User: The target is peroxynitrite isomerase from Mycobacteriales: MSEEKTPHGVLGPLAGFAGRWAGGGEGHYPTIDDFAYEEEIDFSWDGRPFLTYLSRTWAPGRARPMHTETGFLRAVGGGEAELLVTQPTGFTEIHRGPAESGGPGDAVFAPEQLHIAGSPDAKPVHGVRRRFTVDGDTLTYELWMAHADTPMTHHLSAALHRRG

The starting nanobody, numbered sequentially like the target, is: DVQLVESGGGLVQPGGSLRLSCAASGFTFSTANMGWFRQAPGKEREFIGAIDGFSGSTYYEVSEKGRFTISRDNSKNTLYLQMNSLRPEDTAVYYCAATELPGFRFVFEYWGQGTLVTVSS

Structure prediction before any mutation:
Amino acid sequence: MSEEKTPHGVLGPLAGFAGRWAGGGEGHYPTIDDFAYEEEIDFSWDGRPFLTYLSRTWAPGRARPMHTETGFLRAVGGGEAELLVTQPTGFTEIHRGPAESGGPGDAVFAPEQLHIAGSPDAKPVHGVRRRFTVDGDTLTYELWMAHADTPMTHHLSAALHRRG
Amino acid sequence: DVQLVESGGGLVQPGGSLRLSCAASGFTFSTANMGWFRQAPGKEREFIGAIDGFSGSTYYEVSEKGRFTISRDNSKNTLYLQMNSLRPEDTAVYYCAATELPGFRFVFEYWGQGTLVTVSS
């Protein structure tokens, strides 16, 4: 198999994200009570220089579905990547920045938000910051949000493990 | 400045019906997600159901399906919970909740003070 036909050969530093992930996280925000959730993340690869991204969450014990989002994590050249995310609550996010890998199966992606665009009825989200880290079979992320009168403030933290 | 005020609670016999109201102010009612919870003495607060602000779609916990109906009237900024076939185990303080926060369903910013429903013969 040529190097170009492997995840690392095509995706570069994004290769470590590929796969299915399951675990859980915690939510905090100044305006709500703390909560916990379970999560599945799918970074699907079909051989092209991008991953399809799908996240689904549930209340603990898979009691009820809570949040979903979907989009693409794409290689854009020069060691940079973009995450494009669509929210069922009526907005989209574009994040761009360097993606780094310390070796096979590792990745760090801590982009800057370029754009948030909302439909006329979208919730008043003014900013989102995301950080993803893969360390072998562990995927972690942090998410910050600026909403209404709350400035950019840490909101979500999760740890997921590679499935299968 | 956000207010949620529940009303319509009271004493009702088993098999009876009640409609609870939640008068809301201080946020954009027509696009907010809203829901109903209840808390029986000595128990944790229990989710009943919710209504999505954009679509008007409702979600109910499986145990409440068929007996409880959530609706709203955007012209009156009021959320309703219609409860039918009431049982003694429905005795609880009922809370209205709302959020303008995006993302996670069933996570709410604002809470009312509650209205007591007692189901007893």
């Amino acid at each position: 198999m040529s190097e170009e036909k492997t995840p690392h050969g095509v995706l570069g530093p994004l290769a470590g994200f590929a796969g299915r992930w399951a675990g859980g996280g915690e939510g905090h925000y100044p305006t709500i009570d703390d909560f916990a959730y379970e999560e599945e993340i799918d970074f699907s690869w079909d051989g092209r220089p991008f991953l399809t991204y799908l996240s689904r969450t549930w209340a603990p014990g898979r009691a009820r579905p809570m949040h979903t989002e979907t989009g693409f994590l794409r290689a854009v050249g020069g060691g940079e990547a973009e995450l494009l995310v669509t929210q069922p609550t009526g907005f989209t996010e574009i994040h761009r920045g360097p993606a780094e890998s310390g070796g096979p199966g590792d990745a760090v992606f801590a982009p800057e938000q370029l754009h948030i665009a909302g439909s006329p009825d979208a919730k008043p989200v003014h900013g989102v910051r995301r950080r993803f880290t893969v360390d072998g079979d562990t995927l972690t992320y942090e998410l910050w949000m600026a909403h209404a009168d709350t400035p950019m403030t840490h909101h979500l933290s999760a740890a997921l493990h590679r499935r299968g | 400045d956000v207010q949620l005020v529940e009303s319509g609670g009271g004493l009702v016999q088993p098999g009876g019906s009640l409609r609870l109201s939640c008068a809301a102010s201080g946020f954009t009612f027509s696009t907010a997600n809203m829901g109903w919870f209840r808390q029986a003495p000595g128990k944790e607060r229990e989710f009943i159901g919710a209504i999505d602000g954009f679509s008007g779609s409702t979600y109910y916990e499986v145990s409440e399906k068929g007996r409880f109906t959530i609706s709203r009237d955007n012209s009156k900024n009021t959320l309703y919970l219609q409860m039918n076939s009431l049982r003694p185990e429905d005795t609880a303080v009922y809370y209205c909740a709302a959020t303008e926060l995006p993302g996670f369903r069933f996570v709410f910013e604002y809470w009312g003070q509650g209205t007591l429903v007692t189901v007893s013969s």

Reply: Every structure and binding outcome here is a prediction, with no measurement behind it.

User: How does R105Y+F106Y affect binding?

Reply: Decline, as predicted. In CDR3, Tyr105 still touches target Met66 but loses arginine's backbone hydrogen bond there, while residue 106 slips away from target Arg64. Binder Gly103 also loses its bond to target His67, suggesting a poorly seated loop.

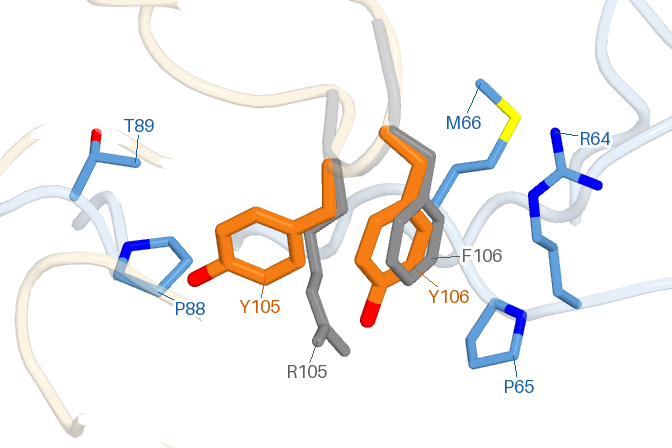
R105Y+F106Y, with old side chains gray, new ones orange, and target Arg64, Met66 and Pro88 blue. Dashes in these pictures mark polar contacts in a single prediction; some don't hold up in repeat predictions, and the text doesn't count them.

User: Is F54Y+P102Y likely to make the binder stickier?

Reply: No, it is predicted to be far less sticky. Binder Phe54 originally rests against target Asp121, and binder Pro102 among target Phe91, Val125 and Met145. Tyrosine may overfill proline's niche, but this design has no reliable pose to show it.

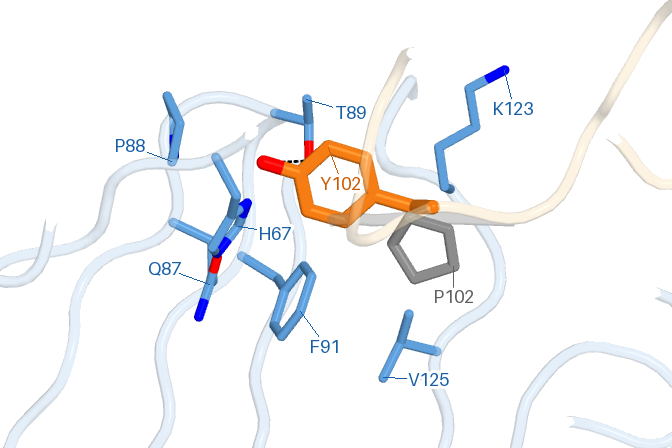
P102Y near target Phe91, Lys123 and Val125.

User: What does G103F+R105Y do to binding?

Reply: It strengthens predicted binding, and this design replaces the start as the incumbent. Binder Gly103 offers only a backbone bond, whereas Phe103 lies against target His67, Gln87, Phe91, Val128, Leu143 and Met145, plausibly filling a largely hydrophobic pocket. Binder residue 105 shifts from target Met66 to Pro88 and Thr89, so either mutation may contribute.

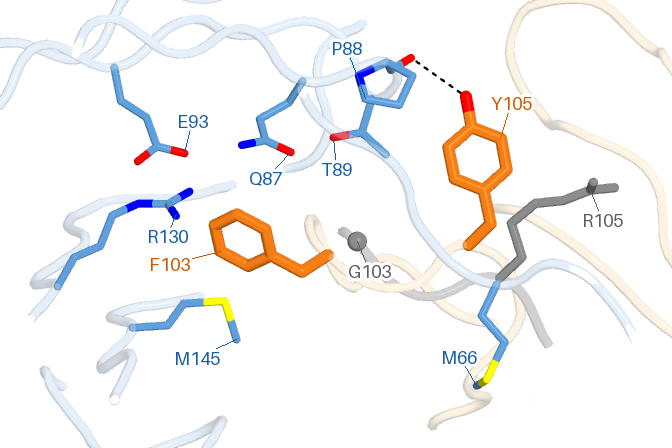
G103F+R105Y near target Met66, Gln87, Pro88 and Met145.

User: Up, down, or flat: binding after F54L+F106Y?

Reply: Up, by prediction, and both mutations join the incumbent. Leu54 in CDR2 keeps phenylalanine's contact with target Asp121. Binder Tyr106 settles against target Arg64, which Phe106 only grazes in the previous incumbent. That aromatic contact may offset hydrogen bonds lost by binder Asn33 and Tyr105.

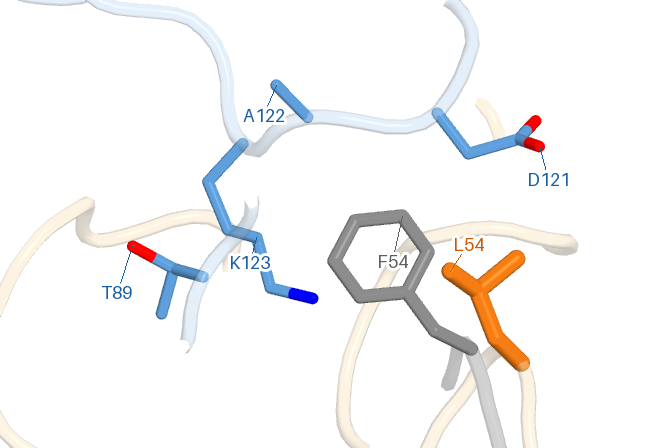
F54L near target Asp121 and Lys123.

User: After T99A+Y110F, does the nanobody bind more or less avidly?

Reply: Far less avidly, the predictions say. Binder residue 99 only brushes target Lys123 either way, and 110 has no stable partner. Binder Glu100 leaves target Pro124, but the contacts hardly explain so large a drop.

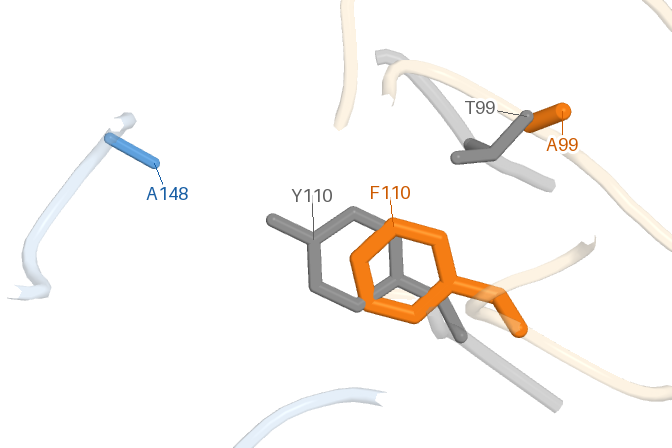
T99A+Y110F with target Ala148.

User: What is the verdict on P102S+E109Q?

Reply: Decline, predicted to be steep. Binder Ser102 gains a hydrogen bond to target Lys123 but gives up proline's packing against target Met145 and His147. Binder Gln109 also lacks glutamate's bond to that histidine. New polar contacts apparently cannot replace these.

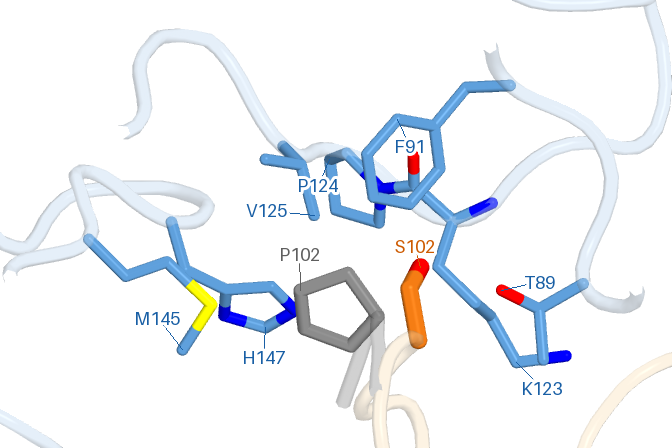
P102S near target Lys123, Met145 and His147.

User: Should N33G+F103Y make the binder stickier?

Reply: No, predicted binding is about unchanged, so the incumbent stays. Binder Tyr103 retains the ring's pocket contacts and adds a hydrogen bond to target Glu93, perhaps just repaying the cost of burying a hydroxyl. Residue 33 in CDR1 skims target Lys123 before and after.

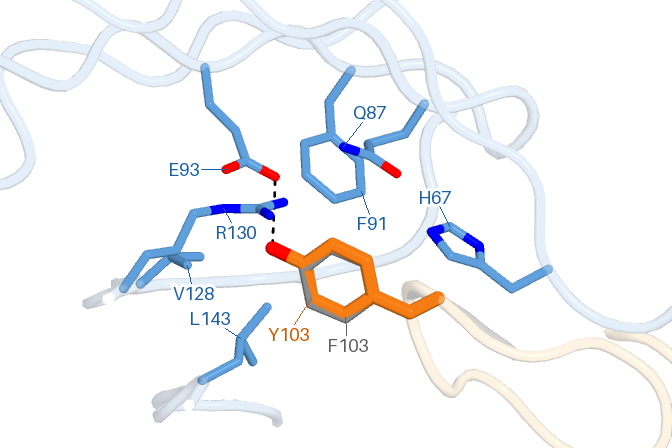
F103Y near target His67, Phe91 and Glu93.

User: How does E100L+L101V change binding?

Reply: It weakens predicted binding. Binder Leu100 keeps glutamate's contact with target Pro124 and adds Lys123, but binder Val101 loses leucine's packing against target Ile32. Valine may simply be too short.

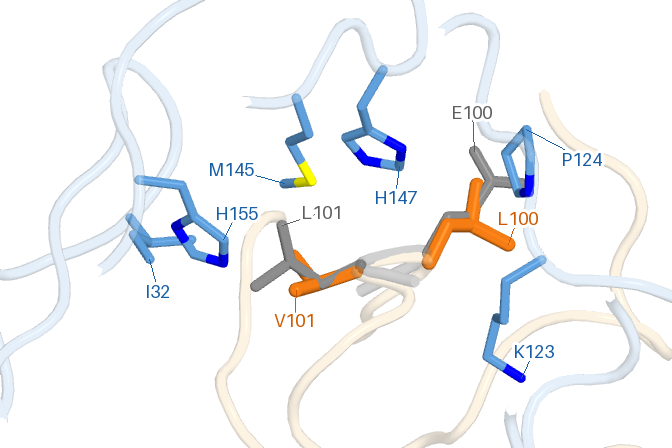
E100L+L101V near target Ile32, Lys123 and Pro124.

User: Is binding up, down, or flat after E100D+E109Y?

Reply: Sharply down, as modelled. Binder Asp100 gains hydrogen bonds to target His147, but binder Tyr109 offers only packing where glutamate bonds to target Thr31 and His147. The salt bridge from framework Glu61 to target Arg64 also disappears, and these polar losses may outweigh the gain.

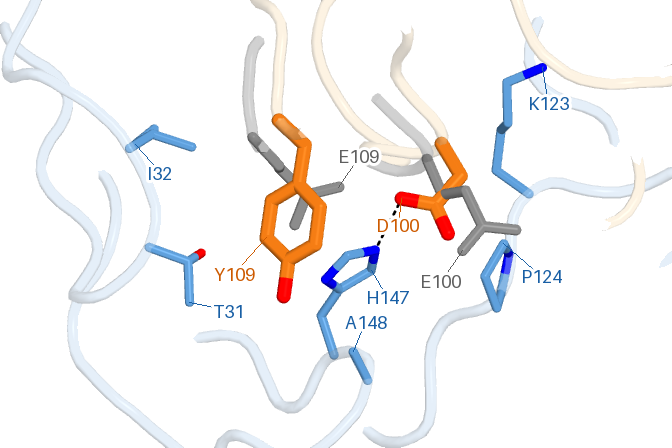
E100D+E109Y near target Thr31, Ile32 and His147.

User: Does L54F+E100M bind more or less avidly?

Reply: Less avidly, by prediction. Binder residues 54 and 100 still meet target Asp121 and Pro124, respectively, and hydrogen bonds even return elsewhere. The contacts leave this decline unexplained.

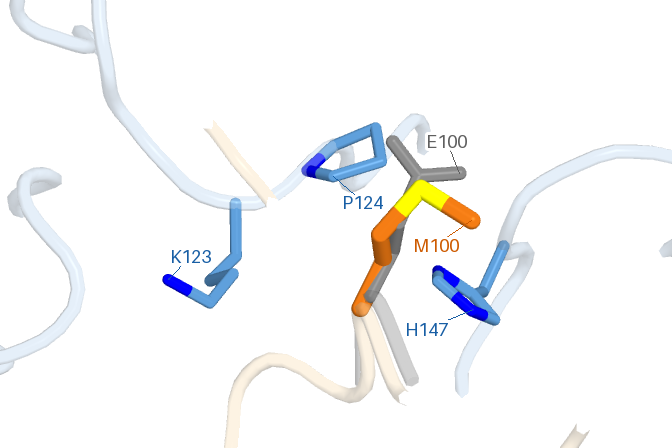
E100M near target Lys123, Pro124 and His147.

User: Describe the binding consequence of Y106F+E109Q.

Reply: Decline, as computed. Without its hydroxyl, binder residue 106 no longer holds against target Arg64. Binder Gln109 preserves the hydrogen bonds to target Thr31 and His147 but lacks glutamate's charge, so either change could matter.

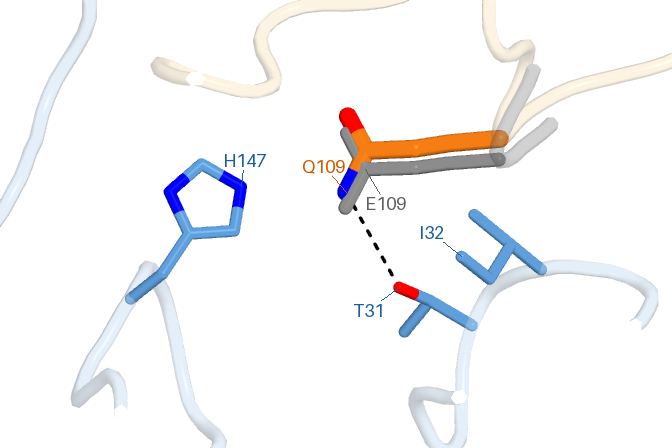
E109Q near target Thr31, Ile32 and His147.

User: Is N33D+E100L likely to be stickier?

Reply: Yes, it is predicted to be stickier and becomes the incumbent. Binder Asp33 forms a salt bridge with target Lys123, which asparagine scarcely reaches, while binder Leu100 maintains the contact with target Pro124. Charge pairing is an appealing explanation, though leucine may also suit the nonpolar proline ring.

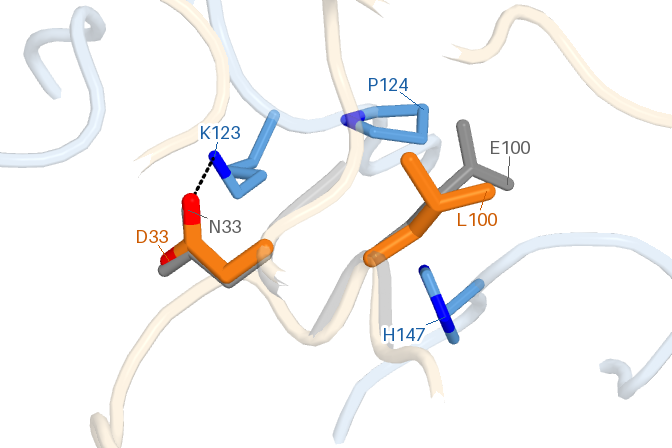
N33D+E100L near target Lys123 and Pro124.

User: What happens to binding with D33F+F108V?

Reply: It weakens greatly in the predictions. Binder Phe33 cannot keep the salt bridge to target Lys123, and framework Arg45 and Phe47 lose target Asp33 and Arg64, respectively. Binder residue 108 has little target contact either way, though its ring might support the loop.

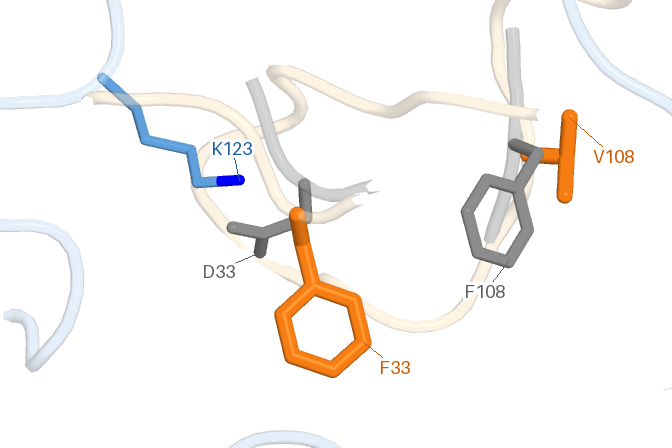
D33F+F108V with target Lys123.

User: Up, down, or flat for L100N+F103R?

Reply: Predicted binding is down. Binder Asn100 still meets target Pro124. Binder Arg103 forms salt bridges with target Glu69 and Glu93, but sheds much of the ring's packing and approaches the positive target Arg130. Lost packing and repulsion may outweigh the bridges.

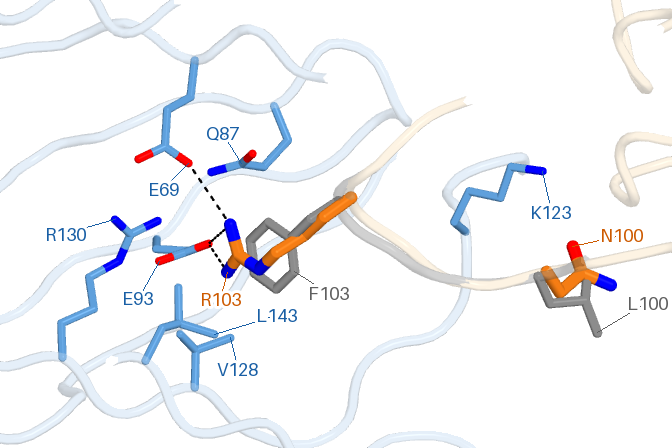
L100N+F103R near target Glu69, Glu93 and Arg130.

User: With Y59W+F108W, is binding more or less avid?

Reply: Less avid, as modelled. Trp59 in CDR2 loosens tyrosine's contact with target Arg64, and binder Phe47, Glu61 and Tyr106 lose that arginine too, suggesting that added bulk disturbs the cluster. Binder residue 108 remains peripheral.

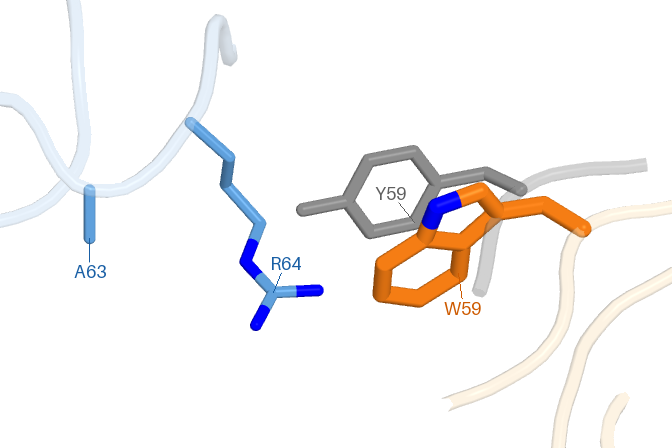
Y59W near target Ala63 and Arg64.

User: Sum up P102T+F103R.

Reply: Decline, and a large predicted one. Binder Thr102 loses proline's contacts with target Met145 and His147. Binder Arg103 pairs with target Glu69 but again sits near Arg130 and abandons Phe91 and Val128. Both mutations appear to erode the hydrophobic center of the interface.

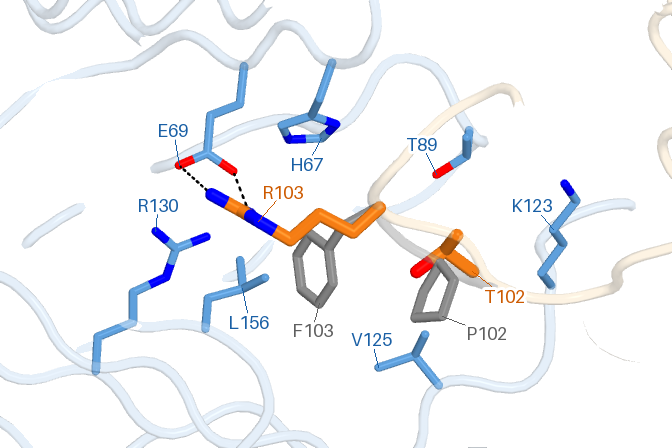
P102T+F103R near target Glu69, Val125 and Arg130.

User: Would L54F+Y106W make the binder stickier?

Reply: No, it is expected to be less sticky. Binder Phe54 touches target Asp121 as leucine does, while binder Trp106 hardly reaches tyrosine's partner, target Arg64. The larger ring may fit poorly there.

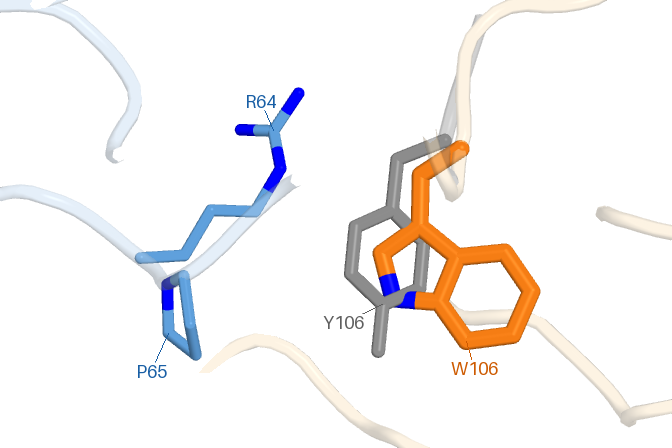
Y106W near target Arg64 and Pro65.

User: What does F103Q+Y105F do to binding?

Reply: It greatly weakens predicted binding. Binder Gln103 keeps the backbone bond to target His67 but trades the ring's extensive packing for target His155, probably leaving the pocket underfilled. Binder Phe105 shifts its packing from target Met66 to Pro88 and Thr89, and binder Tyr106 loses target Arg64.

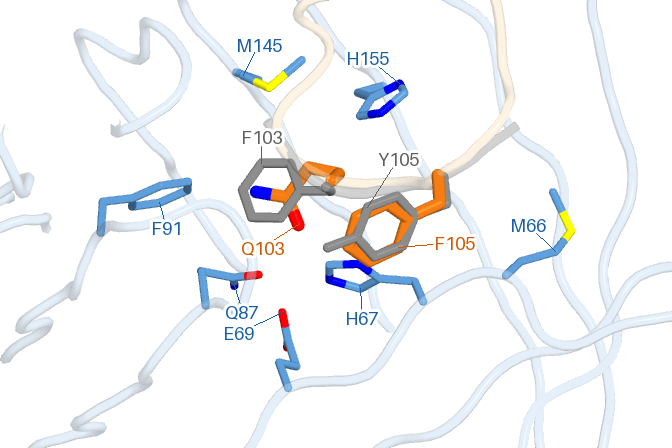
F103Q+Y105F near target Met66, His67, Phe91 and His155.

User: Which design is best overall?

Reply: The incumbent carrying N33D+F54L+E100L+G103F+R105Y+F106Y has a confidently modelled interface and far better predicted binding than the start: DVQLVESGGGLVQPGGSLRLSCAASGFTFSTADMGWFRQAPGKEREFIGAIDGLSGSTYYEVSEKGRFTISRDNSKNTLYLQMNSLRPEDTAVYYCAATLLPFFYYVFEYWGQGTLVTVSS

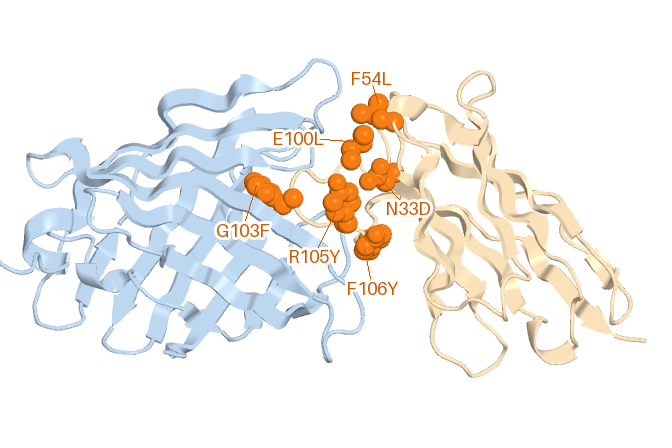
The final complex, with the target pale blue, the binder pale orange and mutated side chains as orange spheres.

User: What does this target want from a binder?

Reply: The predictions favor a hydrophobic CDR3 center: Pro102 against target Met145 and His147, phenylalanine or tyrosine at 103 in the pocket by target Phe91, and Leu101 reaching target Ile32. Binder Phe104, never varied, lies against target Phe35 and Tyr37.

Around that center, they favor binder Asp33 paired with target Lys123, binder Glu109 bonded to target Thr31 and His147, and binder Phe47, Tyr59, Glu61 and Tyr106 gathered around target Arg64.

They disfavor arginine or glutamine at binder position 103, replacing Pro102, and tryptophan beside target Arg64, even though some of these add polar contacts. Because mutations come in pairs, each preference is an inference, and context matters: R105Y, F106Y and E100L all appear in both weaker and stronger predicted binders.